# Mutating a nanobody against a response regulatory domain

The target is a response regulatory domain-containing protein from Hyphomicrobiales.

Target sequence: MNSDQPQQPMKILLVDDDPAEHLLLRRTLDKVDGPPLELDYVADIASAVESVKAGGIDIVFLDNRLVPNNDFRETAPQLREAGFIGPIGIISSDISGSYFQEFPEFGVDFRIGKSEIDRTTISFIIAEYTRNQLSDNCAEDFS

Starting nanobody, numbered sequentially like the target: DVQLQASGGGSVQAGGSLRLSCVASQNFSDSNAMGWYRQVPGSQRERVALIFKELEMYAGSVEGRFTISRDNAKNSIYLQMNNLKPEDSAVYYCRAYSDRDYWGQGTQVTVSS

Predicted structure:
Amino acid sequence: MNSDQPQQPMKILLVDDDPAEHLLLRRTLDKVDGPPLELDYVADIASAVESVKAGGIDIVFLDNRLVPNNDFRETAPQLREAGFIGPIGIISSDISGSYFQEFPEFGVDFRIGKSEIDRTTISFIIAEYTRNQLSDNCAEDFS
Amino acid sequence: DVQLQASGGGSVQAGGSLRLSCVASQNFSDSNAMGWYRQVPGSQRERVALIFKELEMYAGSVEGRFTISRDNAKNSIYLQMNNLKPEDSAVYYCRAYSDRDYWGQGTQVTVSS
Repeated sequence: MNSDQPQQPMKILLVDDDPAEHLLLRRTLDKVDGPPLELDYVADIASAVESVKAGGIDIVFLDNRLVPNNDFRETAPQLREAGFIGPIGIISSDISGSYFQEFPEFGVDFRIGKSEIDRTTISFIIAEYTRNQLSDNCAEDFS
Repeated sequence: DVQLQASGGGSVQAGGSLRLSCVASQNFSDSNAMGWYRQVPGSQRERVALIFKELEMYAGSVEGRFTISRDNAKNSIYLQMNNLKPEDSAVYYCRAYSDRDYWGQGTQVTVSS
């Protein structure tokens, strides 16, 4: 039912130089139950920095390989330097590299393989990052 | 019901290491989320680390010092805690998530300076 406050959709920023990934994530987000999830998309880190400076972004999904950058160790700190304080997640086709274990040191909050991005995983991420706003009640079920 | 048993806590000097273990009474697979939370009296329970399939999450306060791992054959998760600081002192709880949340009873970690 409605509350006293307006429903506020969570806004996700996808940073990925492959526009097919934008379409795939949009389709996945459309399957997630609950309040609508807004998706913004940029193809490079410079545009992502401008987006987070503009405000209104709740979570960043950051592709690990963004030409010409090598990986998240070059890109994620730029978002923190721009003042972004929300969760940053690294998305990659292959997360087996040993350097992925370093992600918390670079201001990254989670990592996920592209094949793991589905309704259930996205719902889990959203629930984990919104629990403090609702209350200290028990976590919701996944289905 | 699922029962979770956390162990491995104790007292250690700052800079030391501990390894926490959590064993589930029923089979959990990679399709189930599991993780570690910690709580200092008077504060809310803080997420420390979670694992769900290939998804790993860590709190920023961990600063790369902790590593979560999973052994599905033993229905267990672990938290390797290195370079411990007094601020890491807390009761650490393991969590398993499936159709609902399950919490262990917790294990005390005390880091002295």

All structures and binding outcomes here come from computation, and none has been measured.

## Variant 1

The first mutation is A to L at position 33, in CDR1, where alanine rests against the target's F124. The binder with leucine is predicted to underperform the parent sequence by a wide margin. No reliable pose emerges, perhaps because the larger side chain lacks room.

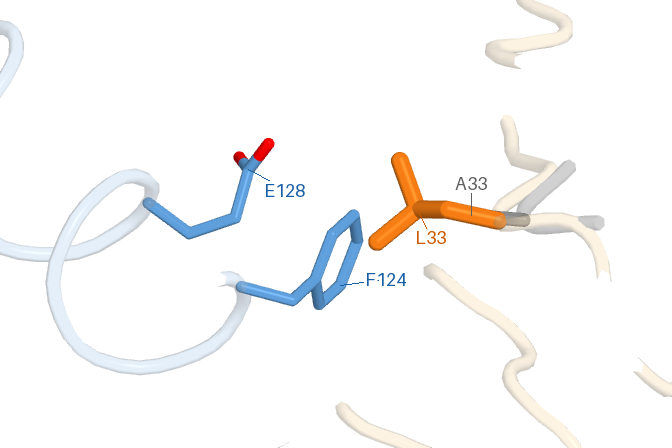
A to L at position 33, overlaid on the parent pose near target F124 and E128, with the old side chain gray, the new one orange and target residues blue. Throughout, dashed lines are the polar contacts of just the one model drawn; the description keeps to bonds found in a majority of the models.

## Variant 2

This variant combines M to L at position 57 (CDR2) with Y to H at position 97 (CDR3). M57 contacts target F110, F124, I125, E128 and Y129, while Y97 touches F124. The predicted effect is a probable impairment. The binder's placement becomes uncertain. Branched leucine may fit less well than flexible methionine, though neither mutation is isolated.

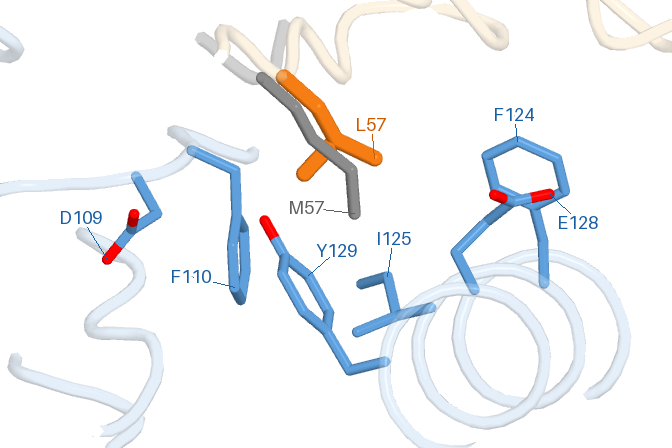
M to L at position 57, near target F110, F124, I125 and Y129.

## Variant 3

The mutation is E to L at position 56, in CDR2, where glutamate forms a salt bridge and a backbone hydrogen bond with target R111. With leucine, the complex is expected to be much more stable, and this becomes the parent sequence.

L56 keeps the backbone bond and lies against target R111 and F103, while binder L55 gains target I112. The added nonpolar contact apparently outweighs the lost salt bridge.

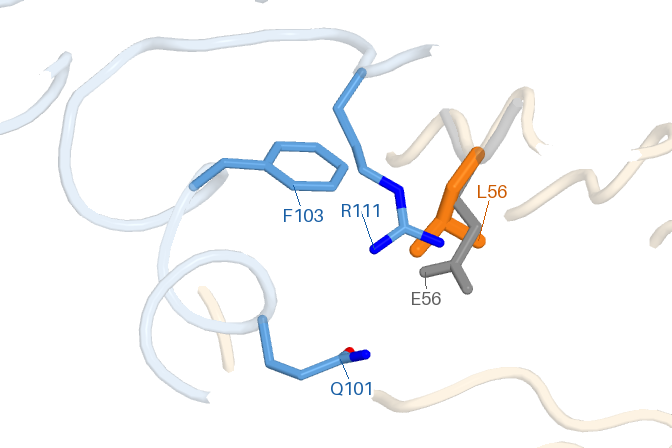
E to L at position 56, beside target F103 and R111.

## Variant 4

Here Y to M at position 58 (CDR2) accompanies Y to H at position 97. Y58 contacts target F103 and P104 and bonds to the D109 backbone, whereas Y97 now has no lasting contact. The variant is predicted to outbind the parent sequence, and both mutations carry forward.

M58 preserves the tyrosine's contacts, and binder H97 and M57 both regain target F124. Either mutation could be responsible, but H97 is evidently tolerable, which points toward L57 as the problem in variant 2.

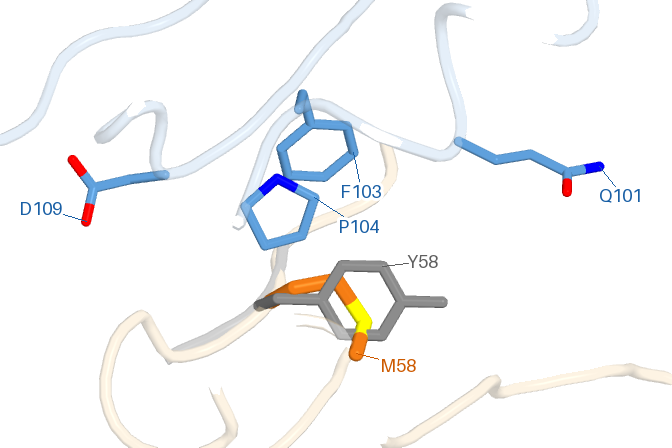
Y to M at position 58, near target F103, P104 and D109.

## Variant 5

The mutation is R to P at position 95, in CDR3, where arginine forms a salt bridge with target E128. The computed verdict is a probable impairment. Proline makes no stable contact, the binder shifts, and its Y37 loses a hydrogen bond to E128. The charge pair may help hold the binder in position.

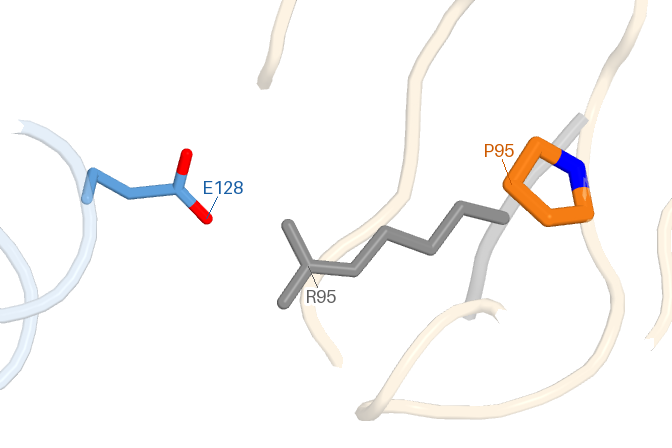
R to P at position 95, with target E128.

## Variant 6

The mutation is A to P at position 33, again beside target F124. The complex is expected to be about as stable as before, so the parent sequence stays. Proline keeps the F124 contact, although binder H97 loses its own. A compact residue seems to fit where leucine does not.

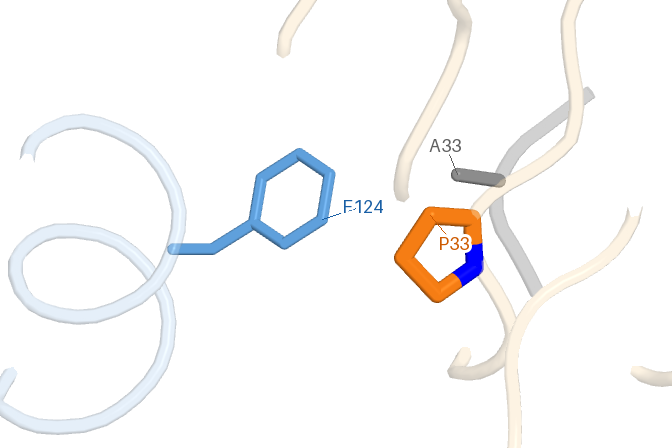
A to P at position 33, against target F124.

## Variant 7

Three CDR2 mutations come together: F to M at position 52, L to F at 55 and L to M at 56. On the target, F52 touches T120, T121 and F124; L55 touches F110, I112, F124 and I125; and L56 touches F103 and R111. This binder is predicted to underperform the parent sequence.

F55 and M56 retain those partners, but M52 loses T120, and binder M57 loses F124 and I125. Disturbed packing may outweigh the new hydrogen bonds from the binder's backbone to target E116.

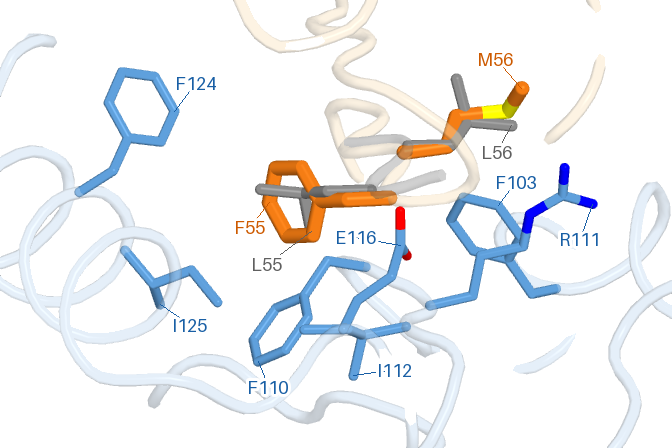
L to F at position 55 and L to M at 56, among target F103, F110, R111, I112, F124 and I125.

## Variant 8

The mutation is L to Y at position 50, a CDR2 residue touching target F124. The prediction is a probable impairment, and a large one. Tyrosine still touches F124, so the contacts offer no explanation, though crowding is plausible.

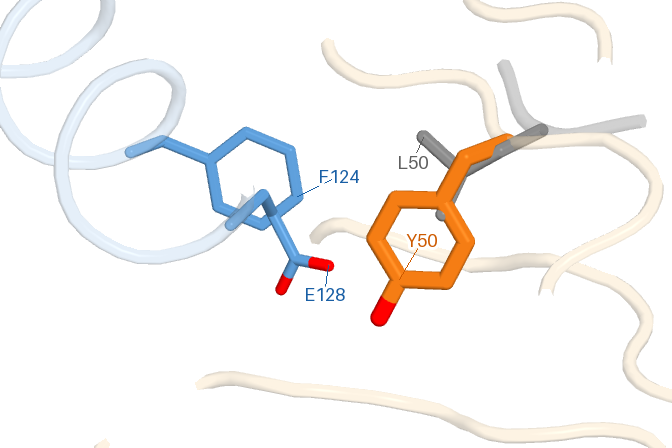
L to Y at position 50, near target F124 and E128.

## Variant 9

The mutation is R to I at position 100, in CDR3, where arginine only grazes target D141. The modelled complex is about as stable as before, and the mutation is not kept. Isoleucine finds no consistent partner, suggesting that this position contributes little.

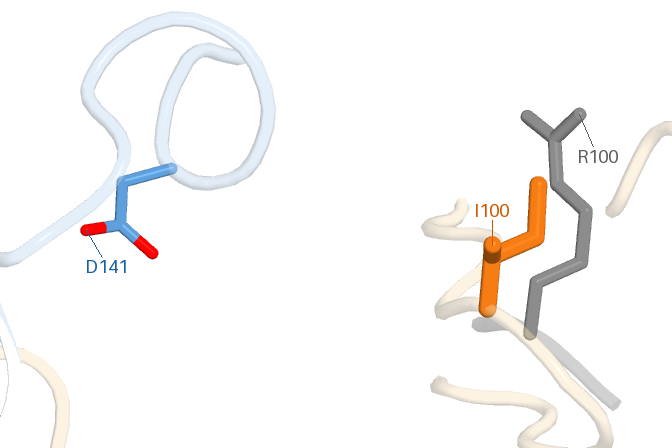
R to I at position 100, with target D141.

## Variant 10

This variant pairs K to R at position 53 (CDR2) with H to Y at position 97. K53 lies against target E116, and H97 against F124. The binder is predicted to roughly match the parent sequence, which is retained. R53 adds target T120 and a salt bridge to D118, and Y97 keeps F124, without evident net benefit.

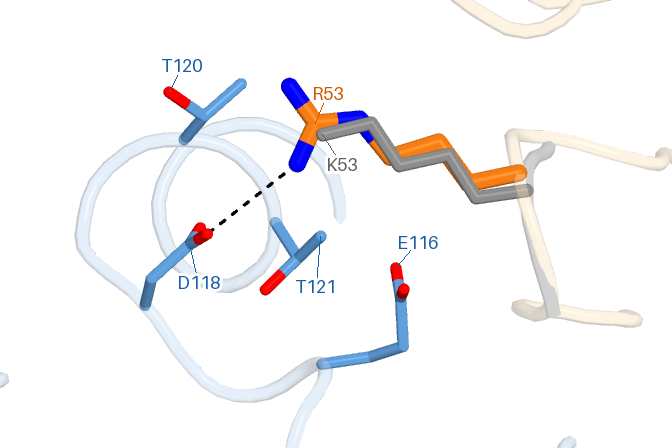
K to R at position 53, near target E116, D118 and T120.

## Variant 11

The mutations are A to P at position 33, K to R at 53 and E to S at 54. A33 touches target F124, K53 touches E116, and E54 touches I95 and E116. The predicted effect is a probable improvement, and all three enter the parent sequence.

P33 keeps F124, and R53 pairs with D118. S54 hydrogen-bonds to target E116 and the G113 backbone, while its own backbone bonds to R111 and E116. Serine also removes a negative charge beside E116. Given variants 6 and 10, it is the likeliest contributor, although it is never tested alone.

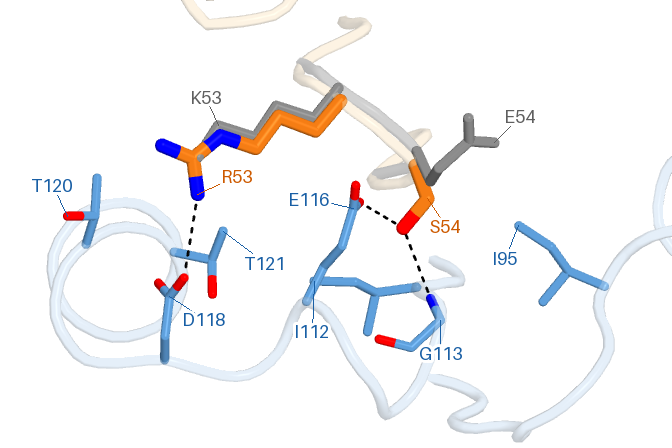
E to S at position 54 and K to R at 53, near target G113, E116 and D118.

## Variant 12

Here L to V at position 55 joins L to D at 56. L55 contacts target F110, I112, F124 and I125, while L56 contacts F103 and R111. With both mutations, the complex is expected to be much less stable.

The shorter valine loses F110 and F124. D56 restores a salt bridge to R111, but probably suits the neighboring F103 ring less well than leucine.

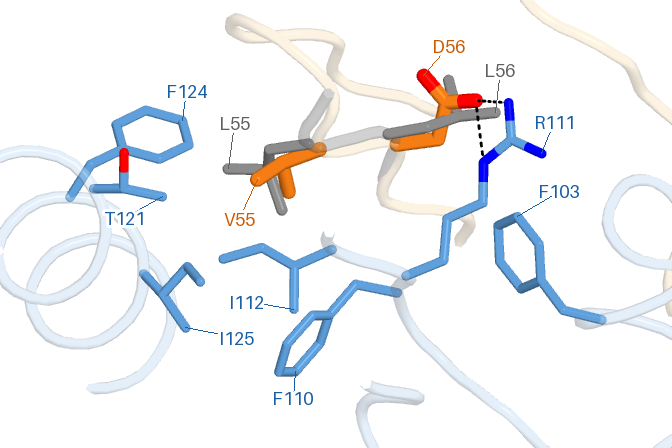
L to V at position 55 and L to D at 56, near target F103, F110, R111 and F124.

## Variant 13

The mutations are R to Y at position 53 and R to S at 95, whose arginines pair with target D118 and E128, respectively. The binder is predicted to underperform the parent sequence. Both salt bridges vanish and the pose moves. The resemblance to variant 5 suggests that losing R95 accounts for at least part of the effect.

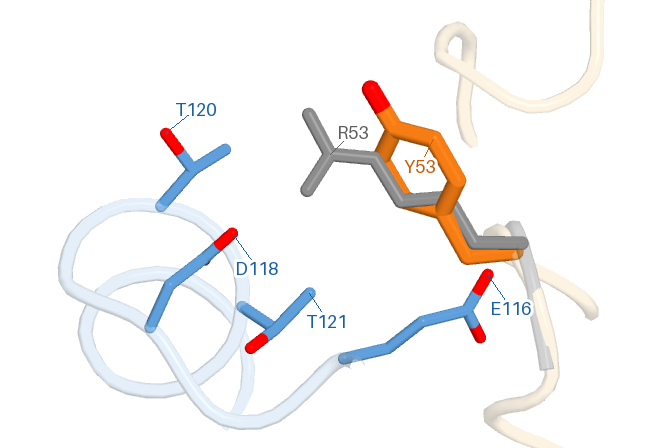
R to Y at position 53, near target E116 and D118.

## Variant 14

This variant has S to D at position 31 (CDR1), F to P at 52 and D to E at 101 (CDR3). Of the old residues, only F52 consistently touches the target, at T120, T121 and F124. A large impairment is predicted as probable. No dependable pose is found. Proline is the main suspect, since it removes an aromatic contact and constrains the CDR2 backbone.

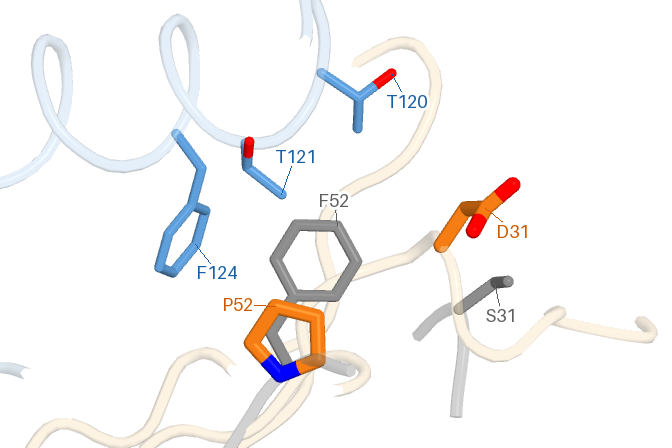
F to P at position 52 and S to D at 31, with target T120, T121 and F124.

## Variant 15

The mutations are L to E at position 55, in the target's hydrophobic patch, and L to M at 56, beside target F103 and R111. The complex is expected to be far less stable. M56 keeps its partners, but E55 loses target F110 and I112. Placing a charge among nonpolar residues is probably costly.

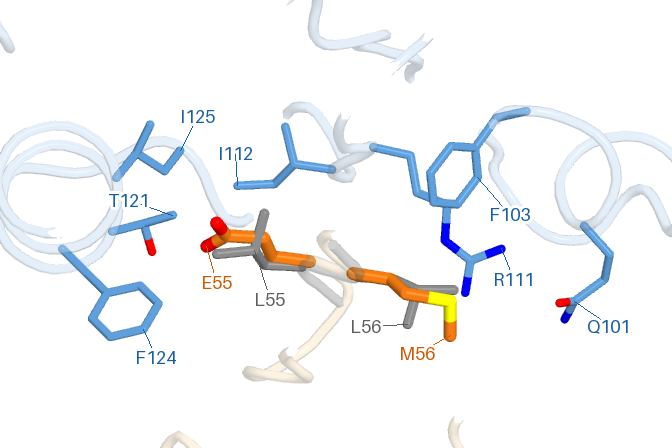
L to E at position 55 and L to M at 56, near target F103, R111, I112, F124 and I125.

## Variant 16

This variant combines P to Q at position 33, F to W at 52 and L to A at 55. All three old residues touch target F124, with F52 also reaching T120 and T121, and L55 reaching F110, I112 and I125. The binder is predicted to fall far short of the parent sequence.

Q33 and W52 preserve their contacts, whereas A55 merely brushes target R111, I112 and E116. The vacated hydrophobic patch is a likely cause, though the two enlarged side chains may contribute.

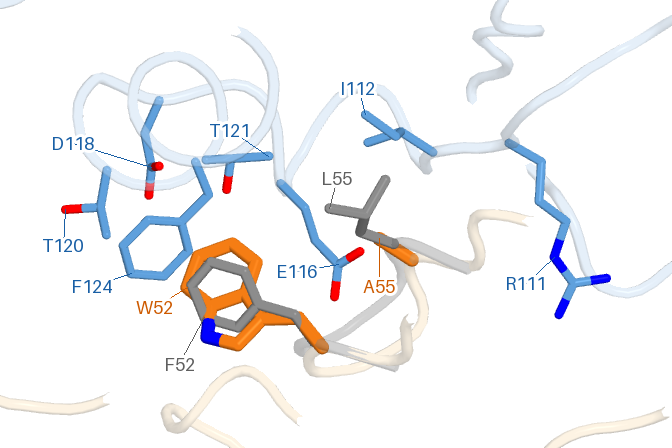
F to W at position 52 and L to A at 55, near target I112, T120, T121 and F124.

## The final design

Variant 11 is the best overall, with a confidently modelled interface and far better predicted binding than the starting nanobody. It carries P33, R53, S54, L56, M58 and H97.

Final sequence: DVQLQASGGGSVQAGGSLRLSCVASQNFSDSNPMGWYRQVPGSQRERVALIFRSLLMMAGSVEGRFTISRDNAKNSIYLQMNNLKPEDSAVYYCRAHSDRDYWGQGTQVTVSS

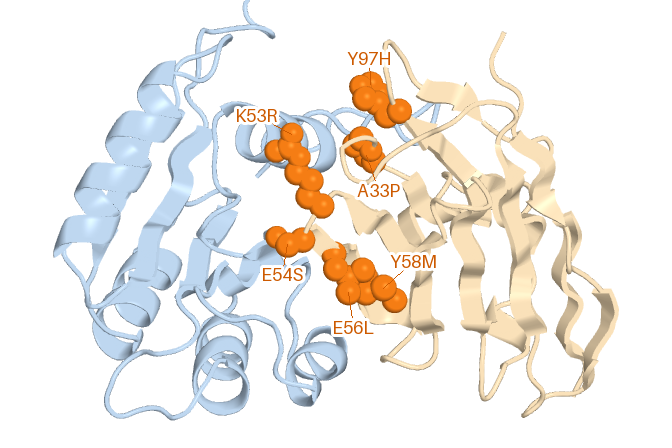
The final complex, with the target pale blue, the binder pale orange and the mutated side chains as orange spheres.

## What the target wants from a binder

The predictions favor an interface carried mainly by CDR2. Binder L55 and M57 cover the target's hydrophobic patch around F110 and I125, while L50, F52 and a compact residue at 33 gather around target F124. Nonpolar L56 and M58 meet target F103, and their backbones bond to R111 and D109.

At the polar edges, the predictions favor small, uncharged S54 beside target E116, and binder R47 and R95 paired with target E128. Binder R53 pairs with target D118, though lysine may serve as well, and position 100 appears to matter little.

The main things to avoid are bulky residues at binder positions 33 and 50, and loss of R95. Acidic residues at 54 through 56 also appear unfavorable. So does replacing F52 or L55, although that evidence comes only from combined mutations.